# Minibinder mutants against a phosphoribosyl isomerase

The target is 1-(5-phosphoribosyl)-5-[(5-phosphoribosylamino)methylideneamino] imidazole-4-carboxamide isomerase from Alphaproteobacteria.

Target sequence: MILYPSIHLKDNKVARLTRAGDLQAADILHDDPAARAAAFAAQGFEWLHVVDLDGAFVGQPVNAQSITDILHNVKMPMQLSGGMRSMKHIEEWIEKGVARIVLTSAALQNPDLVREACRAFPGRIAVKIDSTAGYVTRTGWSNTTRMKALDLALQVEEAGVSTLIYADINNGGALSEINLEAIIDLAFALTMPVVASGGVHSMHDLEELKENARAGIAGLILGRALYDGILKAEEALKLAKAG

Starting minibinder: SIDYKEYTIEELEDGQAEFYEELLIEDGYALTYESSEINPDGSVTFTFEFTNKDGKIYITIILRPDGTYTIDETIE

Modelled complex:
Amino acid sequence: MILYPSIHLKDNKVARLTRAGDLQAADILHDDPAARAAAFAAQGFEWLHVVDLDGAFVGQPVNAQSITDILHNVKMPMQLSGGMRSMKHIEEWIEKGVARIVLTSAALQNPDLVREACRAFPGRIAVKIDSTAGYVTRTGWSNTTRMKALDLALQVEEAGVSTLIYADINNGGALSEINLEAIIDLAFALTMPVVASGGVHSMHDLEELKENARAGIAGLILGRALYDGILKAEEALKLAKAG
Amino acid sequence: SIDYKEYTIEELEDGQAEFYEELLIEDGYALTYESSEINPDGSVTFTFEFTNKDGKIYITIILRPDGTYTIDETIE
């Protein structure tokens, strides 16, 4: 099982919530993104998950210098999300050395882009689906019908998407609690690997996910748990690699 | 500084929603309400509600005709 430490970029800095529910602190890490990536590489992580938050906001790349600095500072493959809403954006980042492109709102709103990207870059396109109790959180402005996460996942798999990144927030669940049952059910229905996102806050949570990795759960994205020291990188990596 | 005049209201709402979804997902929040409203003075108010087990986060963004933003974020 592969662990993906996350780097969220805002104003060419590493951004995260410094306390649960304190959004005023979300903009204040002032960490150097390339130095953070190098620290994760030194700890033995095999992949990076990078999010251009400003790019997601405006629908085009914004933190390009920080992404380029990460690419030059580490050898590990990275996947990139945020601000990629055209083939031009996708092509440029793949040419610069991004290993995998993660599409989010484009998967819901522009299925022709998803198909075109998969045809041009087979094996290099992932989709992230965020859901609550198995239903996609956003279905578009004019759509009043709730969409099941599985139905969207099957559509993007048919389009040629090679990796699903899946976050499922159990309605009324604990803060940061992963909906493991929903993720396992999704993984059984798909042929592409599933990377879980969010909700792991202890070694116990990680153990439960690892015990079910044979269901088709190929990895986990970790952010806050690593930055806050709730999970120790060495222990998490030993567990994820254990046979 | 980003020139937001090149975007539709729908595009801006989508981008703001994606921004906060990516920021908040690791803390177990899901988007549970969103809207936009054109005010009489020509400003646009965007409203988002994010919910987890323990509470809600409300985000109000006001885009003014000159392209400046005000953001208010409250937790209940």

All structures and binding effects here are predicted by computation, not measured.

## p.Phe19Leu

Binder Phe19, in the helix, rests against target Lys10, Leu53 and Phe57. With leucine there, computed binding goes down. The mutant cannot be placed reliably on the target, which suggests that this site needs the broad aromatic ring.

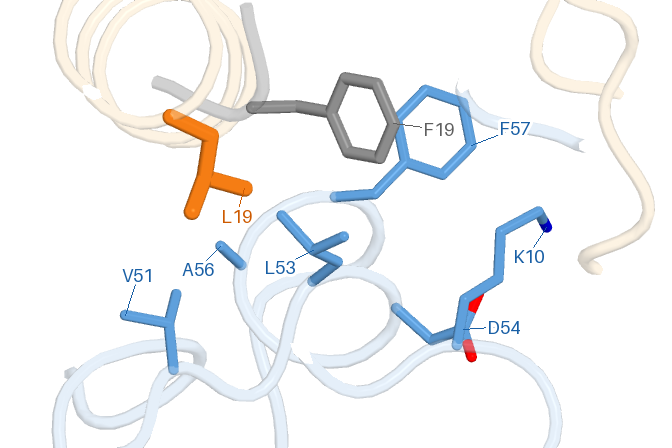
p.Phe19Leu near target Lys10, Leu53 and Phe57, with the old side chain gray, the new one orange and target residues blue. The close-ups each come from a single predicted structure, whose polar contacts are dashed; the text counts only contacts that most of the models share.

## p.Phe19Tyr

The same ring, lying against target Lys10, Leu53 and Phe57, gains a hydroxyl. This is expected to help greatly, and the mutant becomes the parent, the base for further swaps. Tyr19 keeps the Leu53 and Phe57 contacts and hydrogen-bonds to Lys10, probably satisfying a polar group at the edge of a hydrophobic patch.

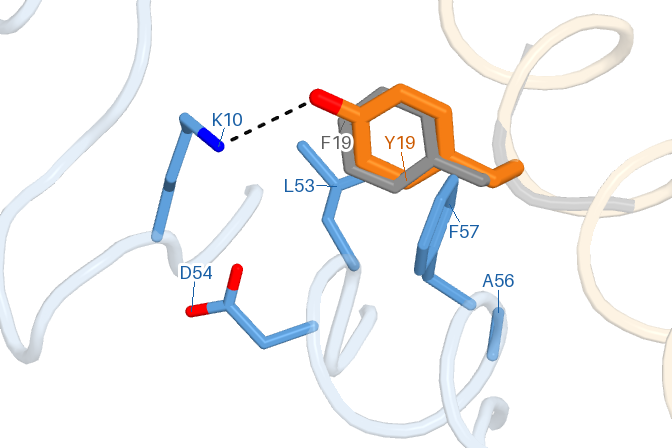
p.Phe19Tyr with target Lys10, Leu53 and Phe57.

## p.Glu10Val

Binder Glu10, early in the helix, touches target Trp141. Valine is predicted to be very harmful. It still meets Trp141, but the binder shifts, and its Glu11 and Asp14 lose that ring. Valine's branched side chain, a poor fit for helices, may be responsible.

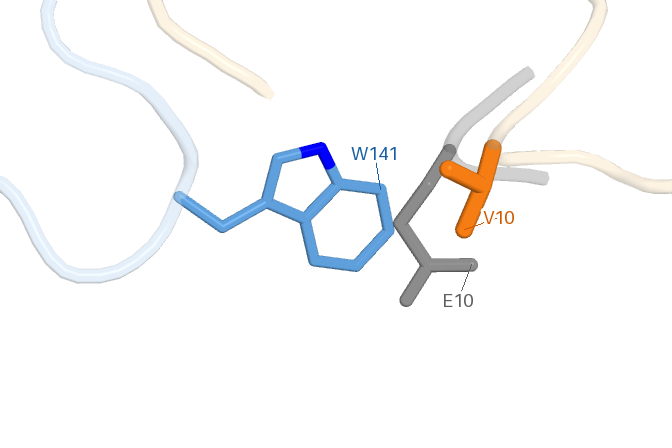
p.Glu10Val beside target Trp141.

## p.Gly28Thr

Binder Gly28, in the loop after the helix, only grazes target Ile169. Computed binding falls sharply with threonine. Thr28 sits more firmly against Ile169, but binder residues 10, 11 and 14 lose target Trp141. The turn may need a backbone shape that glycine adopts more easily.

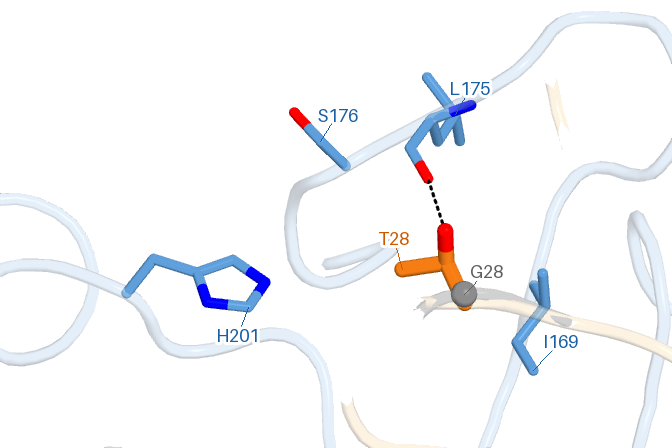
p.Gly28Thr near target Ile169 and Leu175.

## p.Gln16Phe

Binder Gln16 lies along target Phe57. The swap is predicted to be helpful and is carried forward. Phe16 has the same partner, so the gain plausibly comes from covering an aromatic ring with another ring instead of a polar amide.

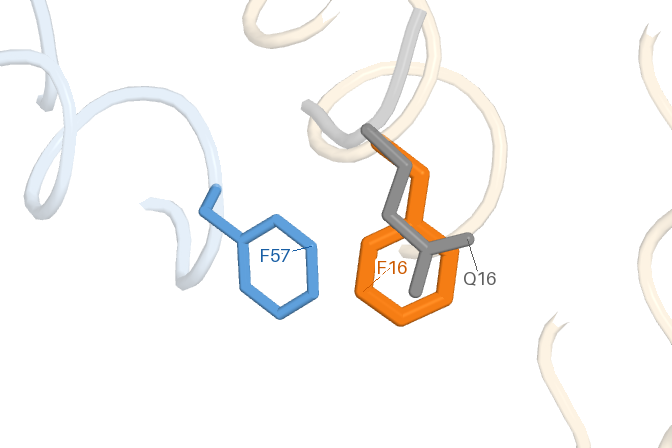
p.Gln16Phe against target Phe57.

## p.Glu21Lys

Binder Glu21 hydrogen-bonds to target Thr137 and touches Arg138, but sits near the like charge of Asp130. Reversing its charge is expected to hurt. Lys21 touches Asp130 without a salt bridge and gives up both other partners, which apparently matter more than the repulsion.

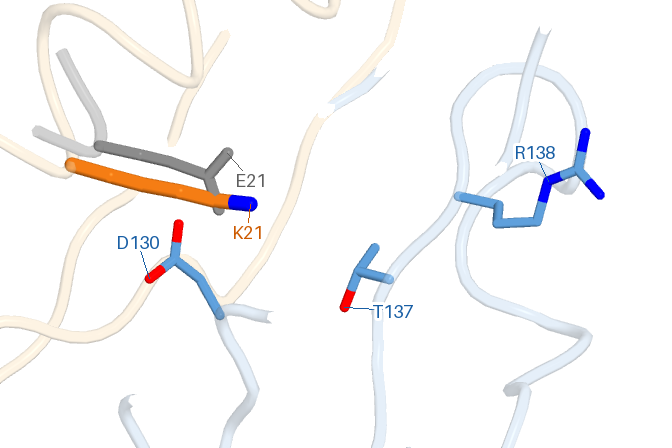
p.Glu21Lys among target Asp130, Thr137 and Arg138.

## p.Ile57Lys

Binder Ile57, on the third strand, contacts target Ala20 and Leu23. Computed binding goes down with lysine. Lys57 keeps Leu23 and hydrogen-bonds to the target's Gly21 backbone, but loses Ala20. A compact hydrophobic group probably suits this nonpolar spot better.

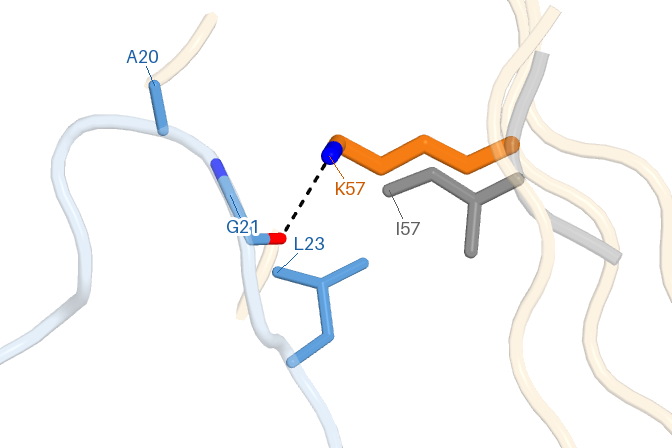
p.Ile57Lys with target Ala20, Gly21 and Leu23.

## p.Glu26Leu

Binder Glu26, near the helix's end, touches target Leu17, Gly223 and Arg224 and hydrogen-bonds to the Arg224 backbone. Leucine is predicted to be harmful. It settles against target Ser197, Ile221 and Gly223, but its side chain cannot hydrogen-bond, a likely cause of the loss.

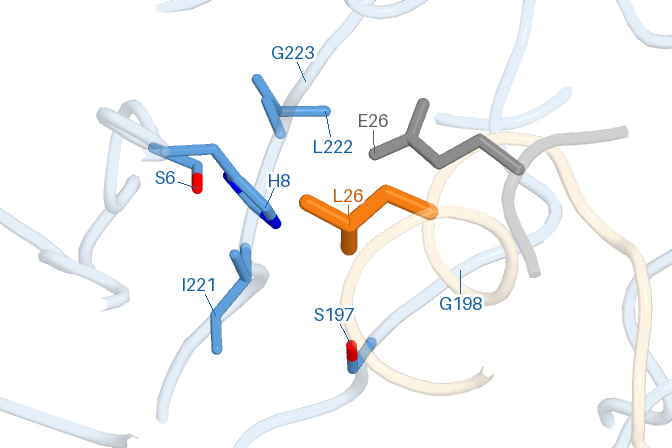
p.Glu26Leu near target Ser197, Ile221 and Gly223.

## p.Glu18Asp + p.Glu21Tyr + p.Leu24Ser + p.Lys53Arg

In the parent, Glu18 touches target Ala56 and hydrogen-bonds to Thr104, while Glu21 engages target Thr137 and Arg138. Binder Leu24 meets target Leu23, and binder Lys53 meets target Ala174. Together the swaps are expected to hurt badly.

The binder moves. Asp18 forms salt bridges with target Arg85 and Arg138, and Tyr21 bonds to the Asp130 backbone, but Ser24 and Arg53 hardly reach the target. Lost packing may outweigh the new polar contacts, though no single swap can be blamed.

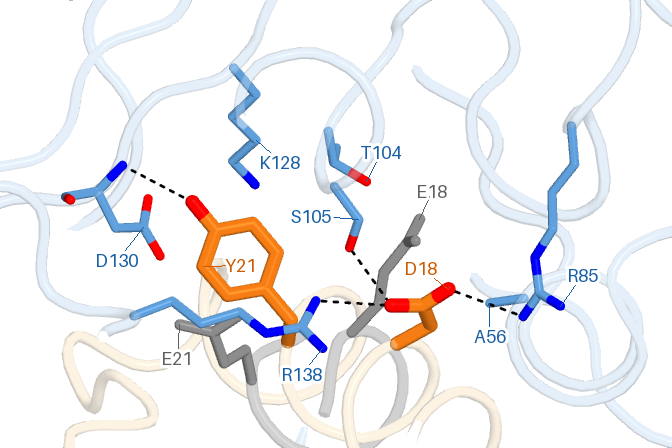
p.Glu18Asp and p.Glu21Tyr near target Arg85, Asp130 and Arg138.

## p.Asp14His + p.Asp27Gln + p.Ala30Val + p.Glu73Asp

Binder Asp14 and Asp27 form salt bridges with target Arg138 and Arg224, respectively. Binder Ala30 touches target Ile169, and binder Glu73 meets target Leu23 and Gln24. Computed binding drops for this mutant.

His14 reaches target Gln109 and the Thr139 backbone, Gln27 bonds to the Leu17 and Ala20 backbones, and Val30 and Asp73 keep their partners. Both salt bridges disappear, which may contribute, but the effects cannot be separated.

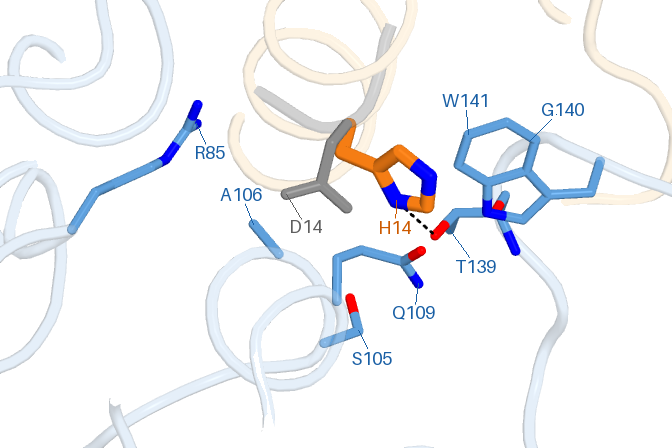
p.Asp14His near target Gln109, Thr139 and Trp141.

## p.Tyr7Asn + p.Asp14Gln + p.Gly15Trp + p.Tyr19Ile

Binder Tyr7 bonds to the target's Gly59 backbone, and binder Asp14 engages target Ser105, Arg138 and Trp141. Binder Gly15 skims target Ala56, Phe57 and Arg85, while Tyr19 holds Lys10, Leu53 and Phe57. The combination is predicted to be very harmful.

In a shifted pose, Asn7 and Gln14 make little contact, Trp15 lies against target Phe57 and Arg85, and Ile19 loses Lys10 and Leu53. Given the leucine result, removing the ring at 19 is a reasonable suspect, though it is not isolated here.

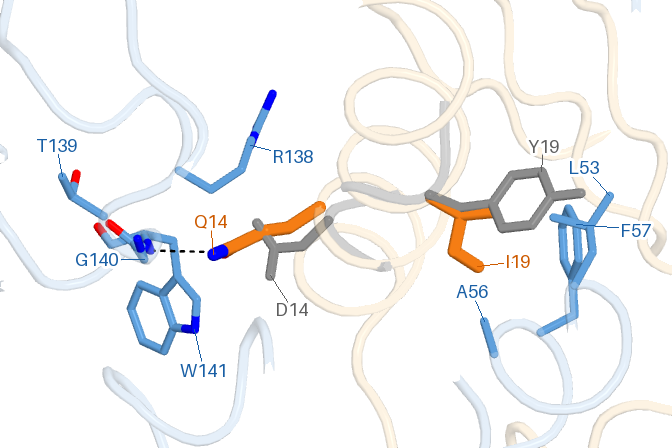
p.Asp14Gln and p.Tyr19Ile near target Phe57 and Arg138, with the old binder laid onto the new pose.

## p.Tyr7Gln + p.Asp14Ala + p.Gly15Asn + p.Ala17Met

Binder Tyr7, Asp14 and Gly15 start with the contacts just described, and binder Ala17 touches target Arg138. Computed binding goes up, and this mutant becomes the parent.

Gln7 bonds to the target's Val58 backbone, and Ala14 meets Gln109. Asn15 touches Phe57 and hydrogen-bonds to Arg85, while Met17 extends over Thr137, Arg138 and Thr139. Binder Glu18 also gains a salt bridge to Arg85. The gain belongs to the set, and it suggests that the Asp14 salt bridge is dispensable in this setting.

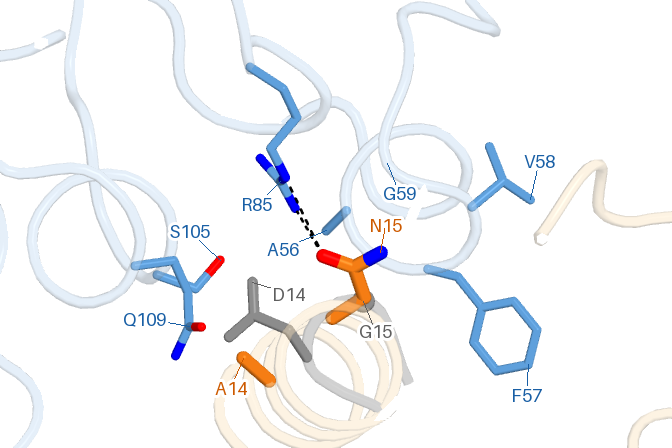
p.Asp14Ala and p.Gly15Asn with target Phe57, Arg85 and Gln109.

## p.Leu31Ala

Binder Leu31, on the first strand, touches target Thr137. Trimming it is predicted to be harmless, with no gain, so the parent stays. Ala31 has no lasting target contact, suggesting that this one contributes little.

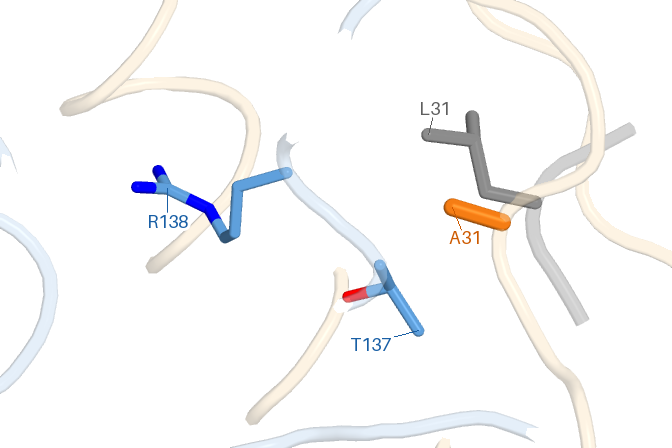
p.Leu31Ala near target Thr137 and Arg138.

## p.Tyr29Phe

Binder Tyr29, in a loop, leans on target Ala20. Computed binding holds about steady without the hydroxyl, and the swap is not kept. Phe29 still meets Ala20, so the ring seems sufficient.

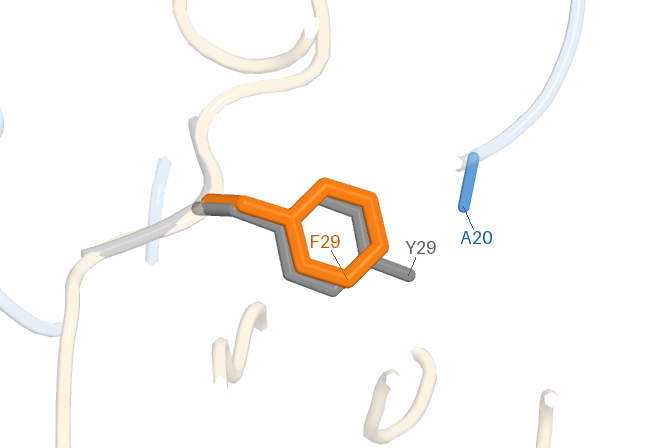
p.Tyr29Phe beside target Ala20.

## p.Glu13Lys

Binder Glu13, in the helix, has no consistent target partner. Lysine is expected to make little difference and is not carried forward. It reaches target Gly140 but forms no salt bridge, which may explain why charge matters little here.

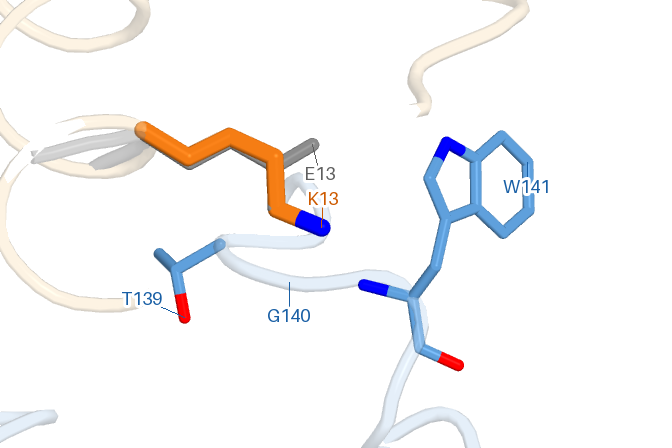
p.Glu13Lys near target Thr139, Gly140 and Trp141.

## p.Asn15Val

Binder Asn15 touches target Phe57 and hydrogen-bonds to Arg85. With valine, computed binding goes down steeply. Val15 keeps Phe57 but loses the hydrogen bond, and binder Glu18 loses its Arg85 salt bridge. The amide probably helps organize this polar cluster, and valine may also strain the helix.

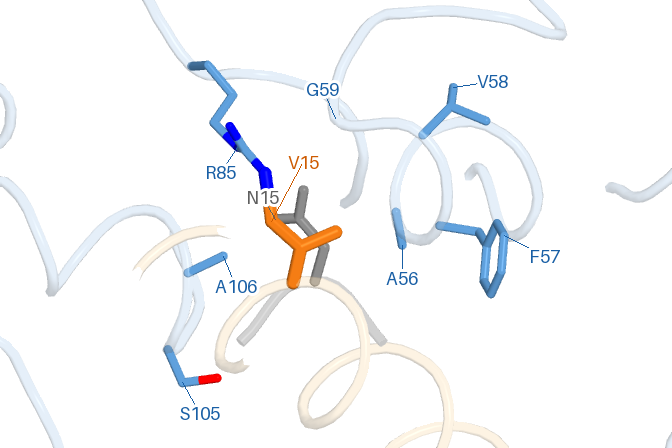
p.Asn15Val with target Phe57 and Arg85.

## p.Glu26Gln

Binder Glu26 lies against target Arg224 and bonds to its backbone. Glutamine is predicted to be harmless but no better, so the parent is unchanged. Gln26 preserves both contacts. Alongside the leucine result, this suggests that hydrogen bonding matters here more than charge.

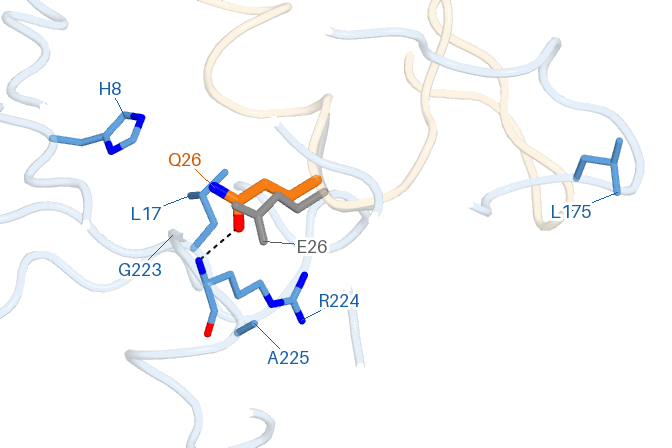
p.Glu26Gln near target Gly223 and Arg224.

## What the target wants

The best design carries p.Tyr7Gln + p.Asp14Ala + p.Gly15Asn + p.Gln16Phe + p.Ala17Met + p.Phe19Tyr, and its computed binding is far above the starting design's.

Final minibinder: SIDYKEQTIEELEANFMEYYEELLIEDGYALTYESSEINPDGSVTFTFEFTNKDGKIYITIILRPDGTYTIDETIE

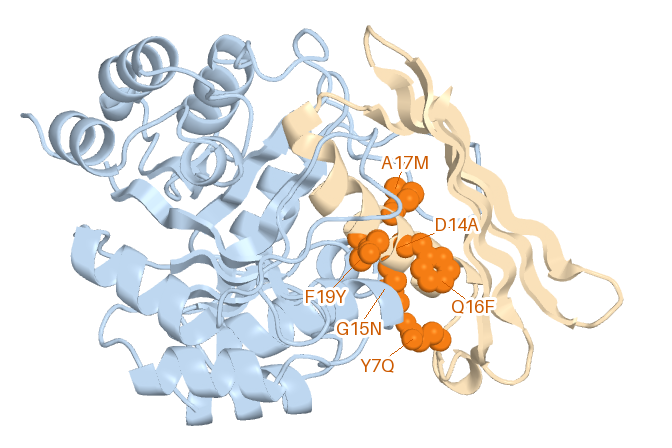
The final complex, with the target pale blue, the binder pale orange and changed side chains as orange spheres.

The binder's helix carries most of the interface. The predictions favor aromatic rings at binder positions 16 and 19 against target Phe57, with a hydroxyl at 19 for target Lys10. They favor Asn15 over valine beside target Arg85, Glu21 over lysine beside target Thr137, and glutamate or glutamine at 26 for the target's Arg224 backbone. On the binder's sheet, hydrophobic Ile57 suits target Ala20 and Leu23.

Binder Glu18, Glu22 and Asp27 form modelled salt bridges to target Arg85, Lys128 and Arg224, and binder Met17 covers target residues 137 to 139, though none is tested alone. Binder positions 13, 29 and 31 tolerate the swaps tried.

The predictions argue against aliphatic residues at binder position 19, valine at 10 or 15, threonine at 28, leucine at 26, and lysine at 21 or 57.